A minibinder for a DUF4189 domain-containing protein from Hymenobacter

The starting design is a 75-residue minibinder of strands and helix, with no reliably modelled position on its target, a DUF4189 domain-containing protein from Hymenobacter. Every structure and binding change here is computed, not measured.

Target: MKAFLFLAAFILFPLAKSNAQTAAYLCSQTGAYGYCYGNSNVNGCAYNMCVKYGGTSPYSVFSTSSKGYGALVVGTGSNGVRVIGASGGYSSGADAVNRAKNECISRGGQNIYVADTWNDQN

Starting design: MARYRLSAAWENGSGFSSPPAELSDALAALRQTIEKASDAELAAIADKVKREGTYLRDNRYEWRDRVVRIHIELD

The predicted pose of the binder on its target:
């Protein structure tokens, strides 16, 4: 845990120039994902959450600098691999959910469900 | 063997889901997520998941680590 935090702090310095408010990462190989919003280093946070909980090679699925409503939707692709869709910066929760659903479906997600919704005002 | 997912979200605006795994692995990830969960609490959660296929707690201030939501479900 401490070494993980040191890596996050090291990553923080390059990402301090970033204005991202929301980020989501997925590891297609394992199905782990992580997301963070409303924090000083959402890309590092989301990446590290994905790694901590089983992500071996996380990649960014979504990032935005806009505050507002956001959502994360999870599904399963036709090949059995997890897919996710994410959104952020919307003026309404319903629009955020609809966008995240559409993003998940566009990546082949089936049997989708809304894993989280939020209103990022930081 | 049945596969389960652990997902959780924190008050500070973060969350995750683990890869699908055996229930014992999902519970180990849960203990890592909430360090002070007792063996009795984890056993009760395990029993509920085995009976119903799911466990959801959506009450952010009742866990010591300020977790907003915890969800273990059949994959």

All mutations are in the binder, and each design is built on the incumbent, the best so far.

The first design, p.Gly13Gln/p.Phe16Leu, alters the second strand, where neither residue has an assignable partner. Against the incumbent, predicted binding is weaker. The placement stays uncertain, so contacts cannot explain the loss.

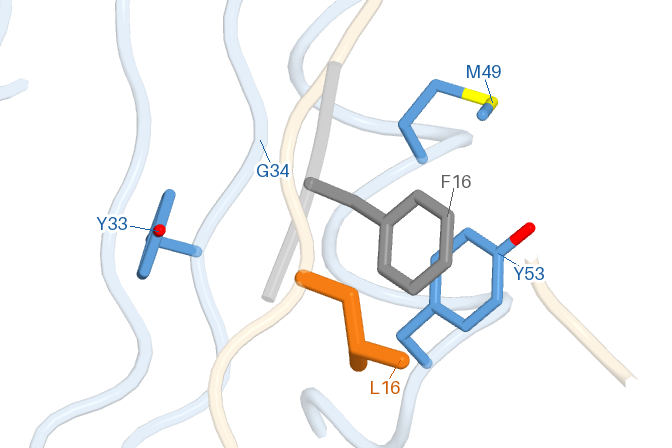
The p.Phe16Leu site with target Tyr33, Gly34, Met49 and Tyr53, showing the old side chain in gray, the new in orange and target residues in blue. In every panel, a dashed line is a polar contact in that particular model; only those that persist from model to model count as bonds in the text.

Next, p.Pro19Asn replaces a loop proline, also without known contacts. As a result, predicted affinity decreases. The binder still has no settled position, and the cause is unclear.

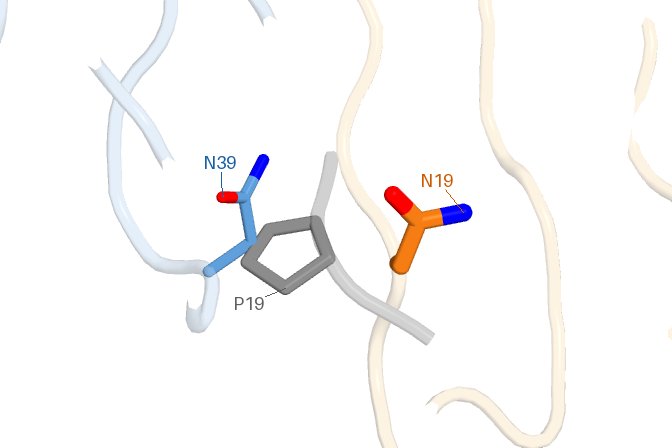
The p.Pro19Asn site with target Asn39, the old binder laid onto the new pose.

In the first helix, p.Thr33Val swaps a hydroxyl for a methyl on a residue with no established partner. With the incumbent as the baseline, it greatly raises predicted affinity. The binder now docks convincingly, with its Val33 against Tyr53 on a target helix. A wholly nonpolar side chain probably suits that aromatic ring better. This design becomes the incumbent.

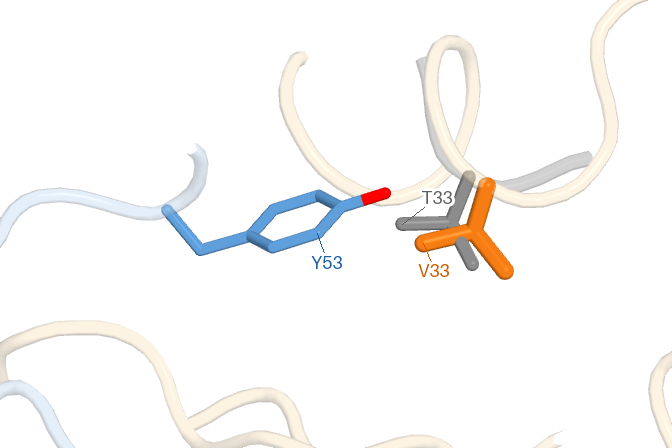
The p.Thr33Val site with target Tyr53.

Binder Pro19 now rests on target Thr30, Ala32 and Gly54, and p.Pro19Arg replaces it with a long, charged side chain. With this introduced, predicted affinity falls sharply. The docking becomes uncertain again, suggesting that this version of the binder relies on the proline's packing or stiffness.

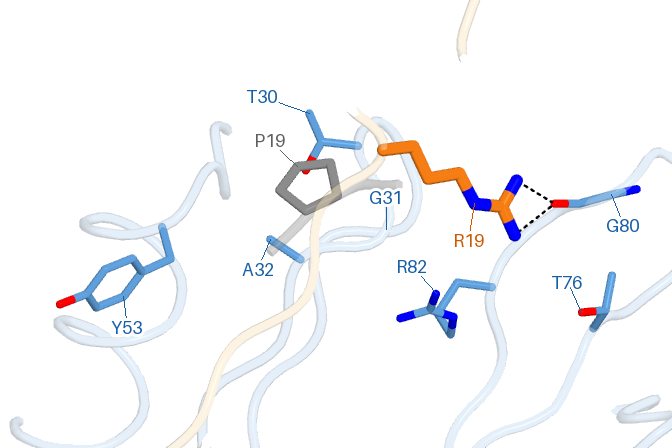
The p.Pro19Arg site with target residues including Thr30, Ala32, Tyr53 and Arg82.

In p.Trp10Leu/p.His71Arg, the first-strand tryptophan has been lying on target Met49 and Tyr53, while the fourth-strand histidine has no lasting contact. Relative to the incumbent, the pair strengthens the predicted association. Binder Leu10 only grazes target Met49, but Arg71 reaches target Tyr113. Binder Arg5 gains a hydrogen bond to the target's Thr30 backbone and contact with its Gly31, and binder Glu73 forms a salt bridge with target Arg82. The interface seems to have resettled to use the fourth strand more. Neither mutation can be credited alone, and both are carried forward.

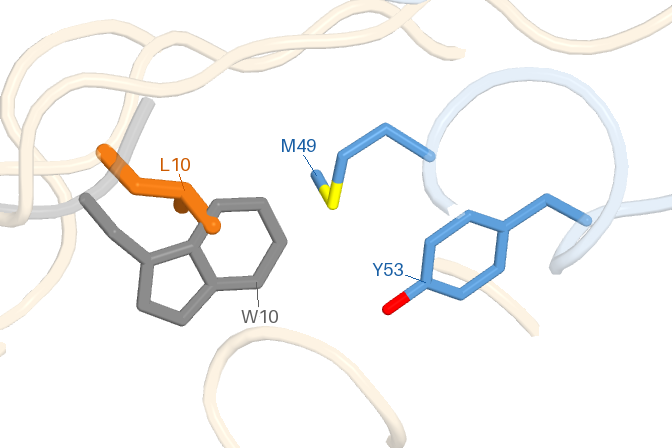
The p.Trp10Leu site with target Met49 and Tyr53.

The design p.Arg5Lys/p.Phe16Arg/p.Ser17Arg changes well-connected residues. Binder Arg5 touches target Thr30, Gly31 and the like-charged Arg82, and Phe16 lies on target Met49 and Tyr53. Binder Ser17 sits against target Tyr33, pairs with its backbone and hydrogen-bonds to target Arg82. Against the incumbent, predicted binding is far weaker, and no dependable placement remains. Positive charge on a hydrophobic patch, or beside the target's arginine, could each be responsible.

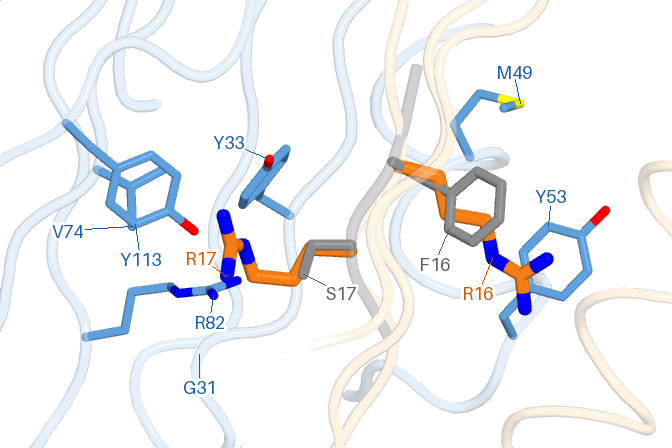
The p.Phe16Arg/p.Ser17Arg sites laid onto the earlier pose, with target residues including Tyr33, Met49, Tyr53 and Arg82.

With p.Ala8Ser, a first-strand residue that just brushes target Tyr35 gains a hydroxyl. Predicted affinity decreases. The serine makes the same faint contact, but binder Arg5 leaves target Thr30, Gly31 and Arg82 for Tyr113, and the backbone of binder Ser18 hydrogen-bonds to target Arg82. The cost may lie in this indirect rearrangement.

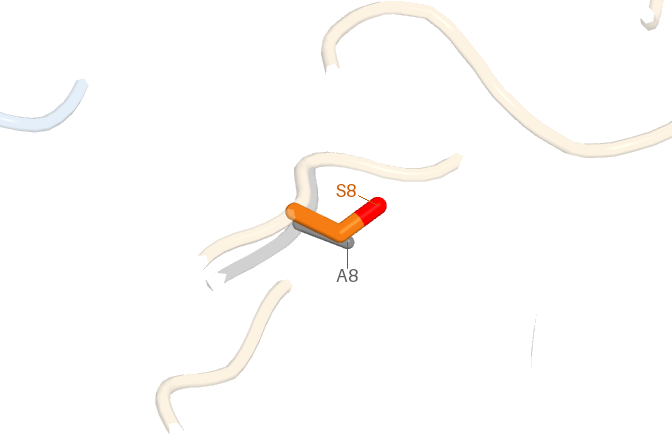
The p.Ala8Ser site, with no target residue close enough to draw.

The design p.Pro20Thr/p.Gln32Trp replaces a loop proline resting on target Thr30 and a helix glutamine at the fringe of target Tyr53. This greatly lowers predicted affinity from the incumbent's level. Binder Thr20 holds no contact, and Trp32 merely skims target Lys52 and Tyr53. Binder Ser18 gains a hold on target Tyr53, but Arg5 loses target Thr30 and Gly31, and Pro19 loses target Gly54. The loop has probably shifted, though either mutation could be the cause.

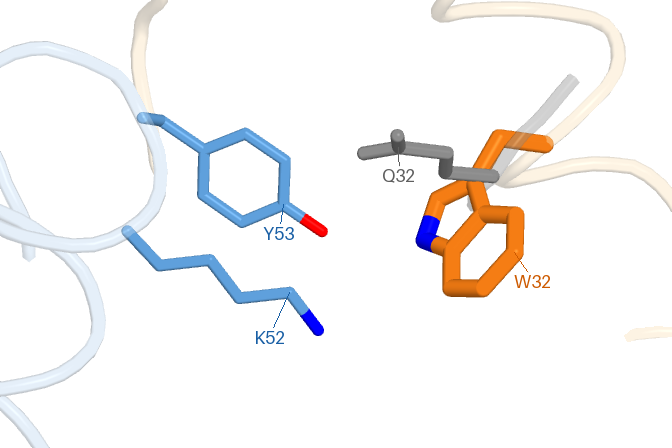
The p.Gln32Trp site with target Lys52 and Tyr53.

In p.Phe16Leu/p.Ser17Thr/p.Glu73His, the phenylalanine has been covering target Met49 and Tyr53, the serine bonding to target Tyr33 and Arg82, and the glutamate engaging target Arg82 and Tyr113. With these mutations introduced, predicted affinity falls steeply, and the docking is no longer credible. Losing an aromatic ring, branching the serine and removing a negative charge are all plausible costs that this design cannot separate.

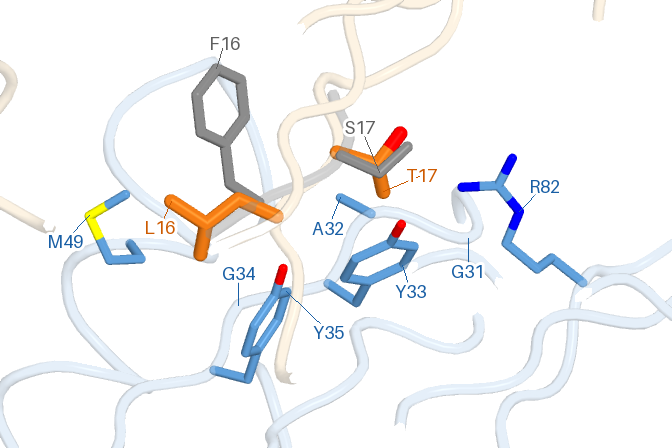
The p.Phe16Leu/p.Ser17Thr sites laid onto the earlier pose, with target residues including Tyr33, Tyr35, Met49 and Arg82.

The design p.Pro19Arg/p.Pro20Leu removes both loop prolines. The first touches target Thr30, Ala32, Tyr53 and Gly54, and the second target Thr30. Relative to the incumbent, it greatly weakens the predicted association. The binder's position becomes uncertain, perhaps because the loop is now too flexible to present its contacts.

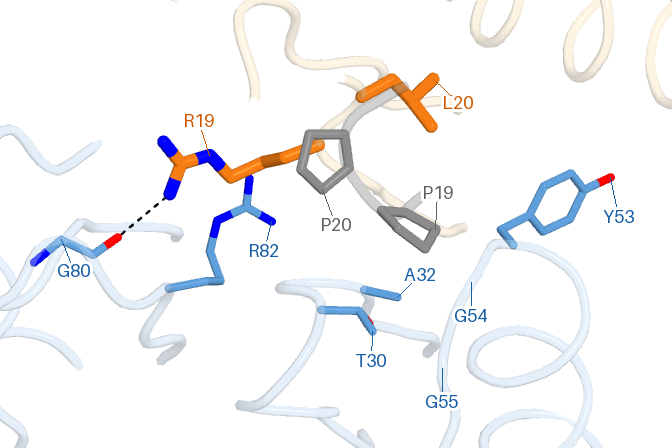
The p.Pro19Arg/p.Pro20Leu sites with target residues including Thr30, Ala32, Tyr53 and Gly54.

On its own, p.Ser17Asp puts a carboxylate where the serine pairs with target Tyr33 and hydrogen-bonds to target Arg82. Against the incumbent, predicted binding is far weaker, with no trustworthy docking. An acid beside an arginine looks attractive, but aspartate is larger, costly to bury and poorly suited to strands. The site probably needs a small, neutral residue.

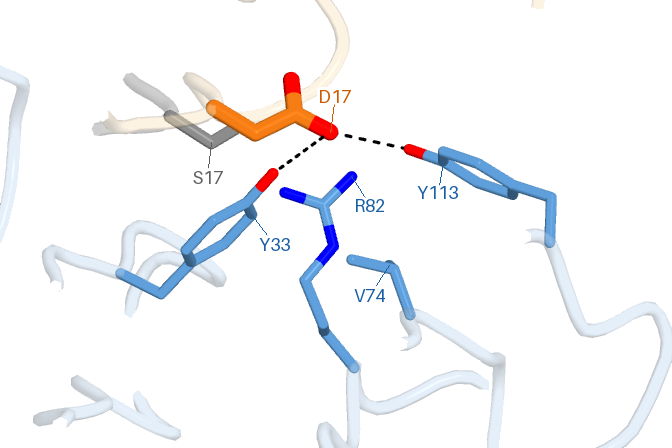
The p.Ser17Asp site with target Tyr33, Val74, Arg82 and Tyr113.

The design p.Leu10His/p.Ser17Asp/p.Ala29Val repeats that serine replacement, while changing a leucine that grazes target Met49 and a helix alanine lying against target Tyr53. As a result, predicted affinity decreases sharply, and the placement is again unresolved. The aspartate alone is enough for such a loss, so we learn little about its companions beyond their failure to rescue it.

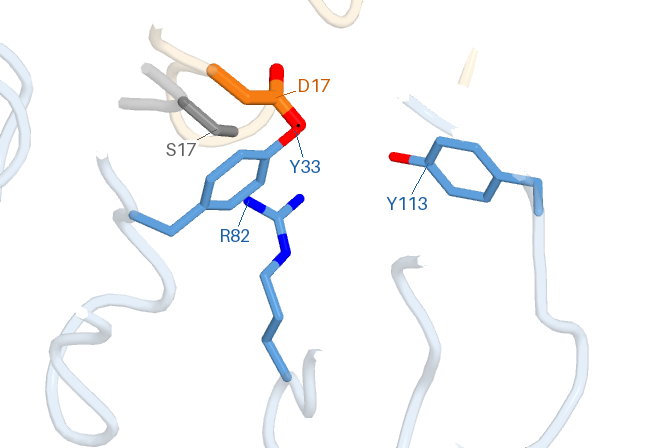
The p.Ser17Asp site with target Tyr33, Arg82 and Tyr113.

With p.Leu27Arg, a helix residue that has no regular contact with the target becomes charged. Taking the incumbent as the baseline, this lowers predicted affinity. The arginine finds no partner either, so contacts do not explain the result.

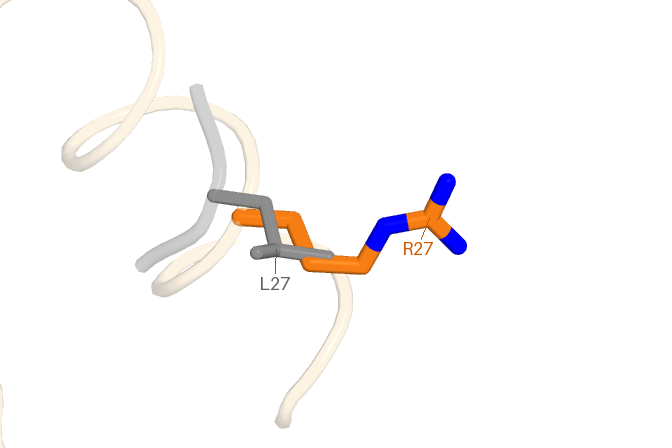
The p.Leu27Arg site, with no target residue close enough to draw.

In p.Asn12Asp/p.Pro19Arg/p.Leu74Glu, the loop asparagine has been brushing target Asn39, the proline resting on target Thr30, Ala32, Tyr53 and Gly54, and the fourth-strand leucine making no sustained contact. With these introduced, predicted affinity rises. Binder Arg19 lies against target Thr30 and Gly54 and forms a backbone hydrogen bond with target Tyr53. Binder Asp12 lightly touches target Tyr37, Glu74 has no partner, and Ser14 loses target Met49.

Unlike proline, arginine has a backbone NH to donate, which may help. Yet the same mutation appears in two earlier designs that fare much worse, so its value seems to depend on context. Here binder Pro20 is retained and two acids are added, and no mutation can be credited separately. This design becomes the incumbent.

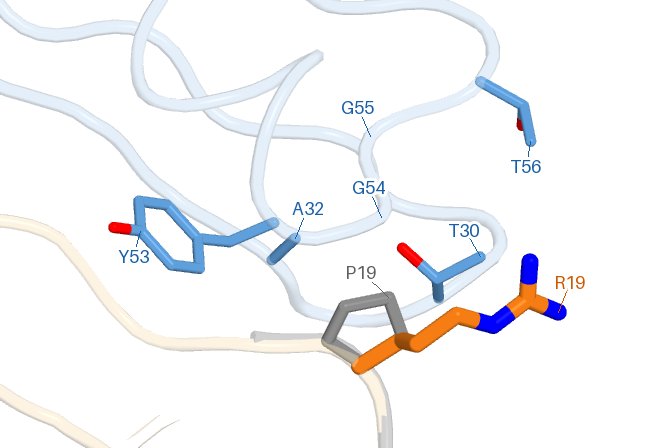
The p.Pro19Arg site with target residues including Thr30, Tyr53, Gly54 and Thr56.

Next, p.Pro20Leu replaces the remaining loop proline, which now only skims target Thr30. Relative to the incumbent, it greatly weakens the predicted association, and the docking loses its certainty. With so little direct contact at stake, the proline probably matters for the loop's shape, which fits the losses in both other designs that replace it.

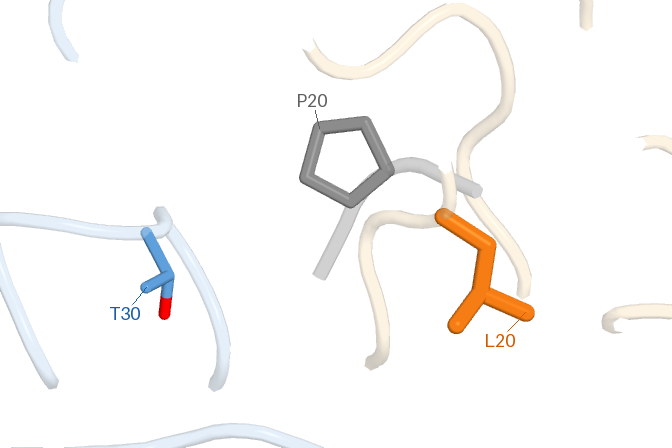
The p.Pro20Leu site laid onto the earlier pose, with target Thr30.

The mutation p.Leu30Tyr enlarges a helix residue with no persistent target contact. Against the incumbent, predicted binding is about equivalent. The tyrosine stays out of the interface. Binder Ser14 and Ala29 gain contact with target Met49 and Tyr53, respectively, and binder Arg69 forms a salt bridge with target Asp116. Meanwhile binder Arg5, Ala9 and Arg71 lose target Gly31, Asp116 and Tyr113, respectively. These shifts appear to cancel, and the incumbent stays.

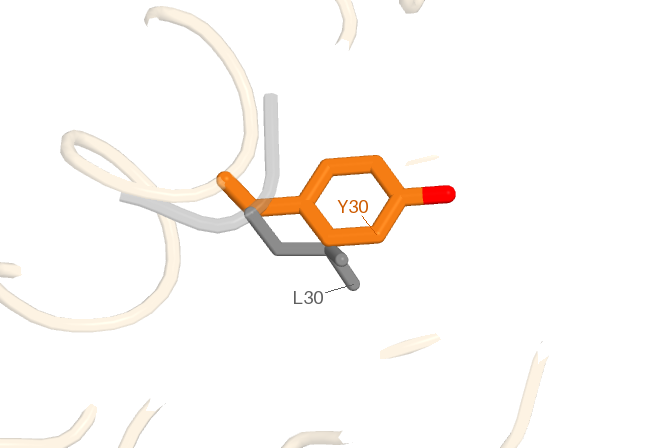
The p.Leu30Tyr site, with no target residue close enough to draw.

With p.Glu35Pro, proline enters a binder loop at a position that does not engage the target. Predicted affinity roughly holds. The proline makes no contact either, and the loop apparently accommodates it. The mutation is not kept.

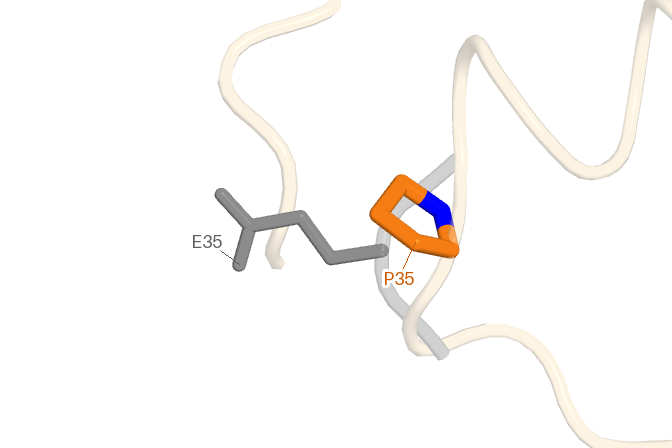
The p.Glu35Pro site, with no target residue close enough to draw.

The mutation p.Phe16Val shrinks the side chain covering target Met49 and Tyr53. From the incumbent's baseline, it greatly lowers predicted affinity and leaves the binder without a reliable position. Valine is hydrophobic and favors strands, but is probably too short to cover this patch. Designs with leucine or arginine here also lose ground, although they carry other mutations.

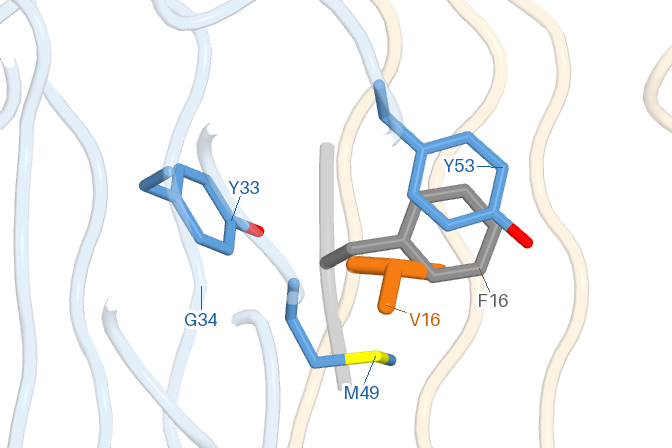
The p.Phe16Val site laid onto the earlier pose, with target Tyr33, Gly34, Met49 and Tyr53.

The best design overall is therefore p.Trp10Leu/p.Asn12Asp/p.Pro19Arg/p.Thr33Val/p.His71Arg/p.Leu74Glu. It has a confidently modelled interface and is predicted to bind far better than the start.

Final design: MARYRLSAALEDGSGFSSRPAELSDALAALRQVIEKASDAELAAIADKVKREGTYLRDNRYEWRDRVVRIRIEED

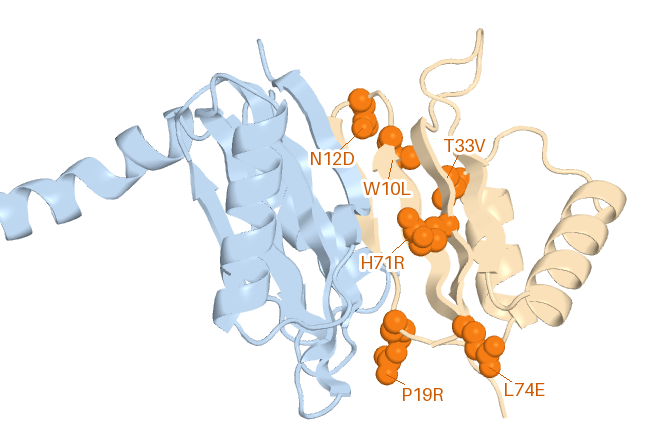
The whole final complex, with the target pale blue, the binder pale orange and side chains that differ from the start as orange spheres.

For this target, the predictions favor a binder that pairs along an exposed strand, with binder Gly13, Gly15 and Ser17 making backbone hydrogen bonds to target Tyr37, Tyr35 and Tyr33. They favor an aromatic side chain at binder position 16 over target Met49 and Tyr53, and a small, neutral serine at 17 to hydrogen-bond with target Arg82. In the following loop, binder Pro20 appears to set the shape, while Arg19 suits target Thr30, Tyr53 and Gly54 only in the right context. Valine is preferred to threonine at binder position 33, although its contact with target Tyr53 is not among those anchoring the final model.

On the polar side, the favored arrangement has binder Glu73 engaging target Arg82 and Tyr113, Arg71 lying on target Tyr113, and Arg5 and Arg69 bonding to the backbones of target Thr30 and Ala115, though none of these is tested singly. The predictions argue against shrinking binder Phe16, placing bulk or charge at position 17, or replacing Pro20, and against assuming that a residue with little target contact is free to change.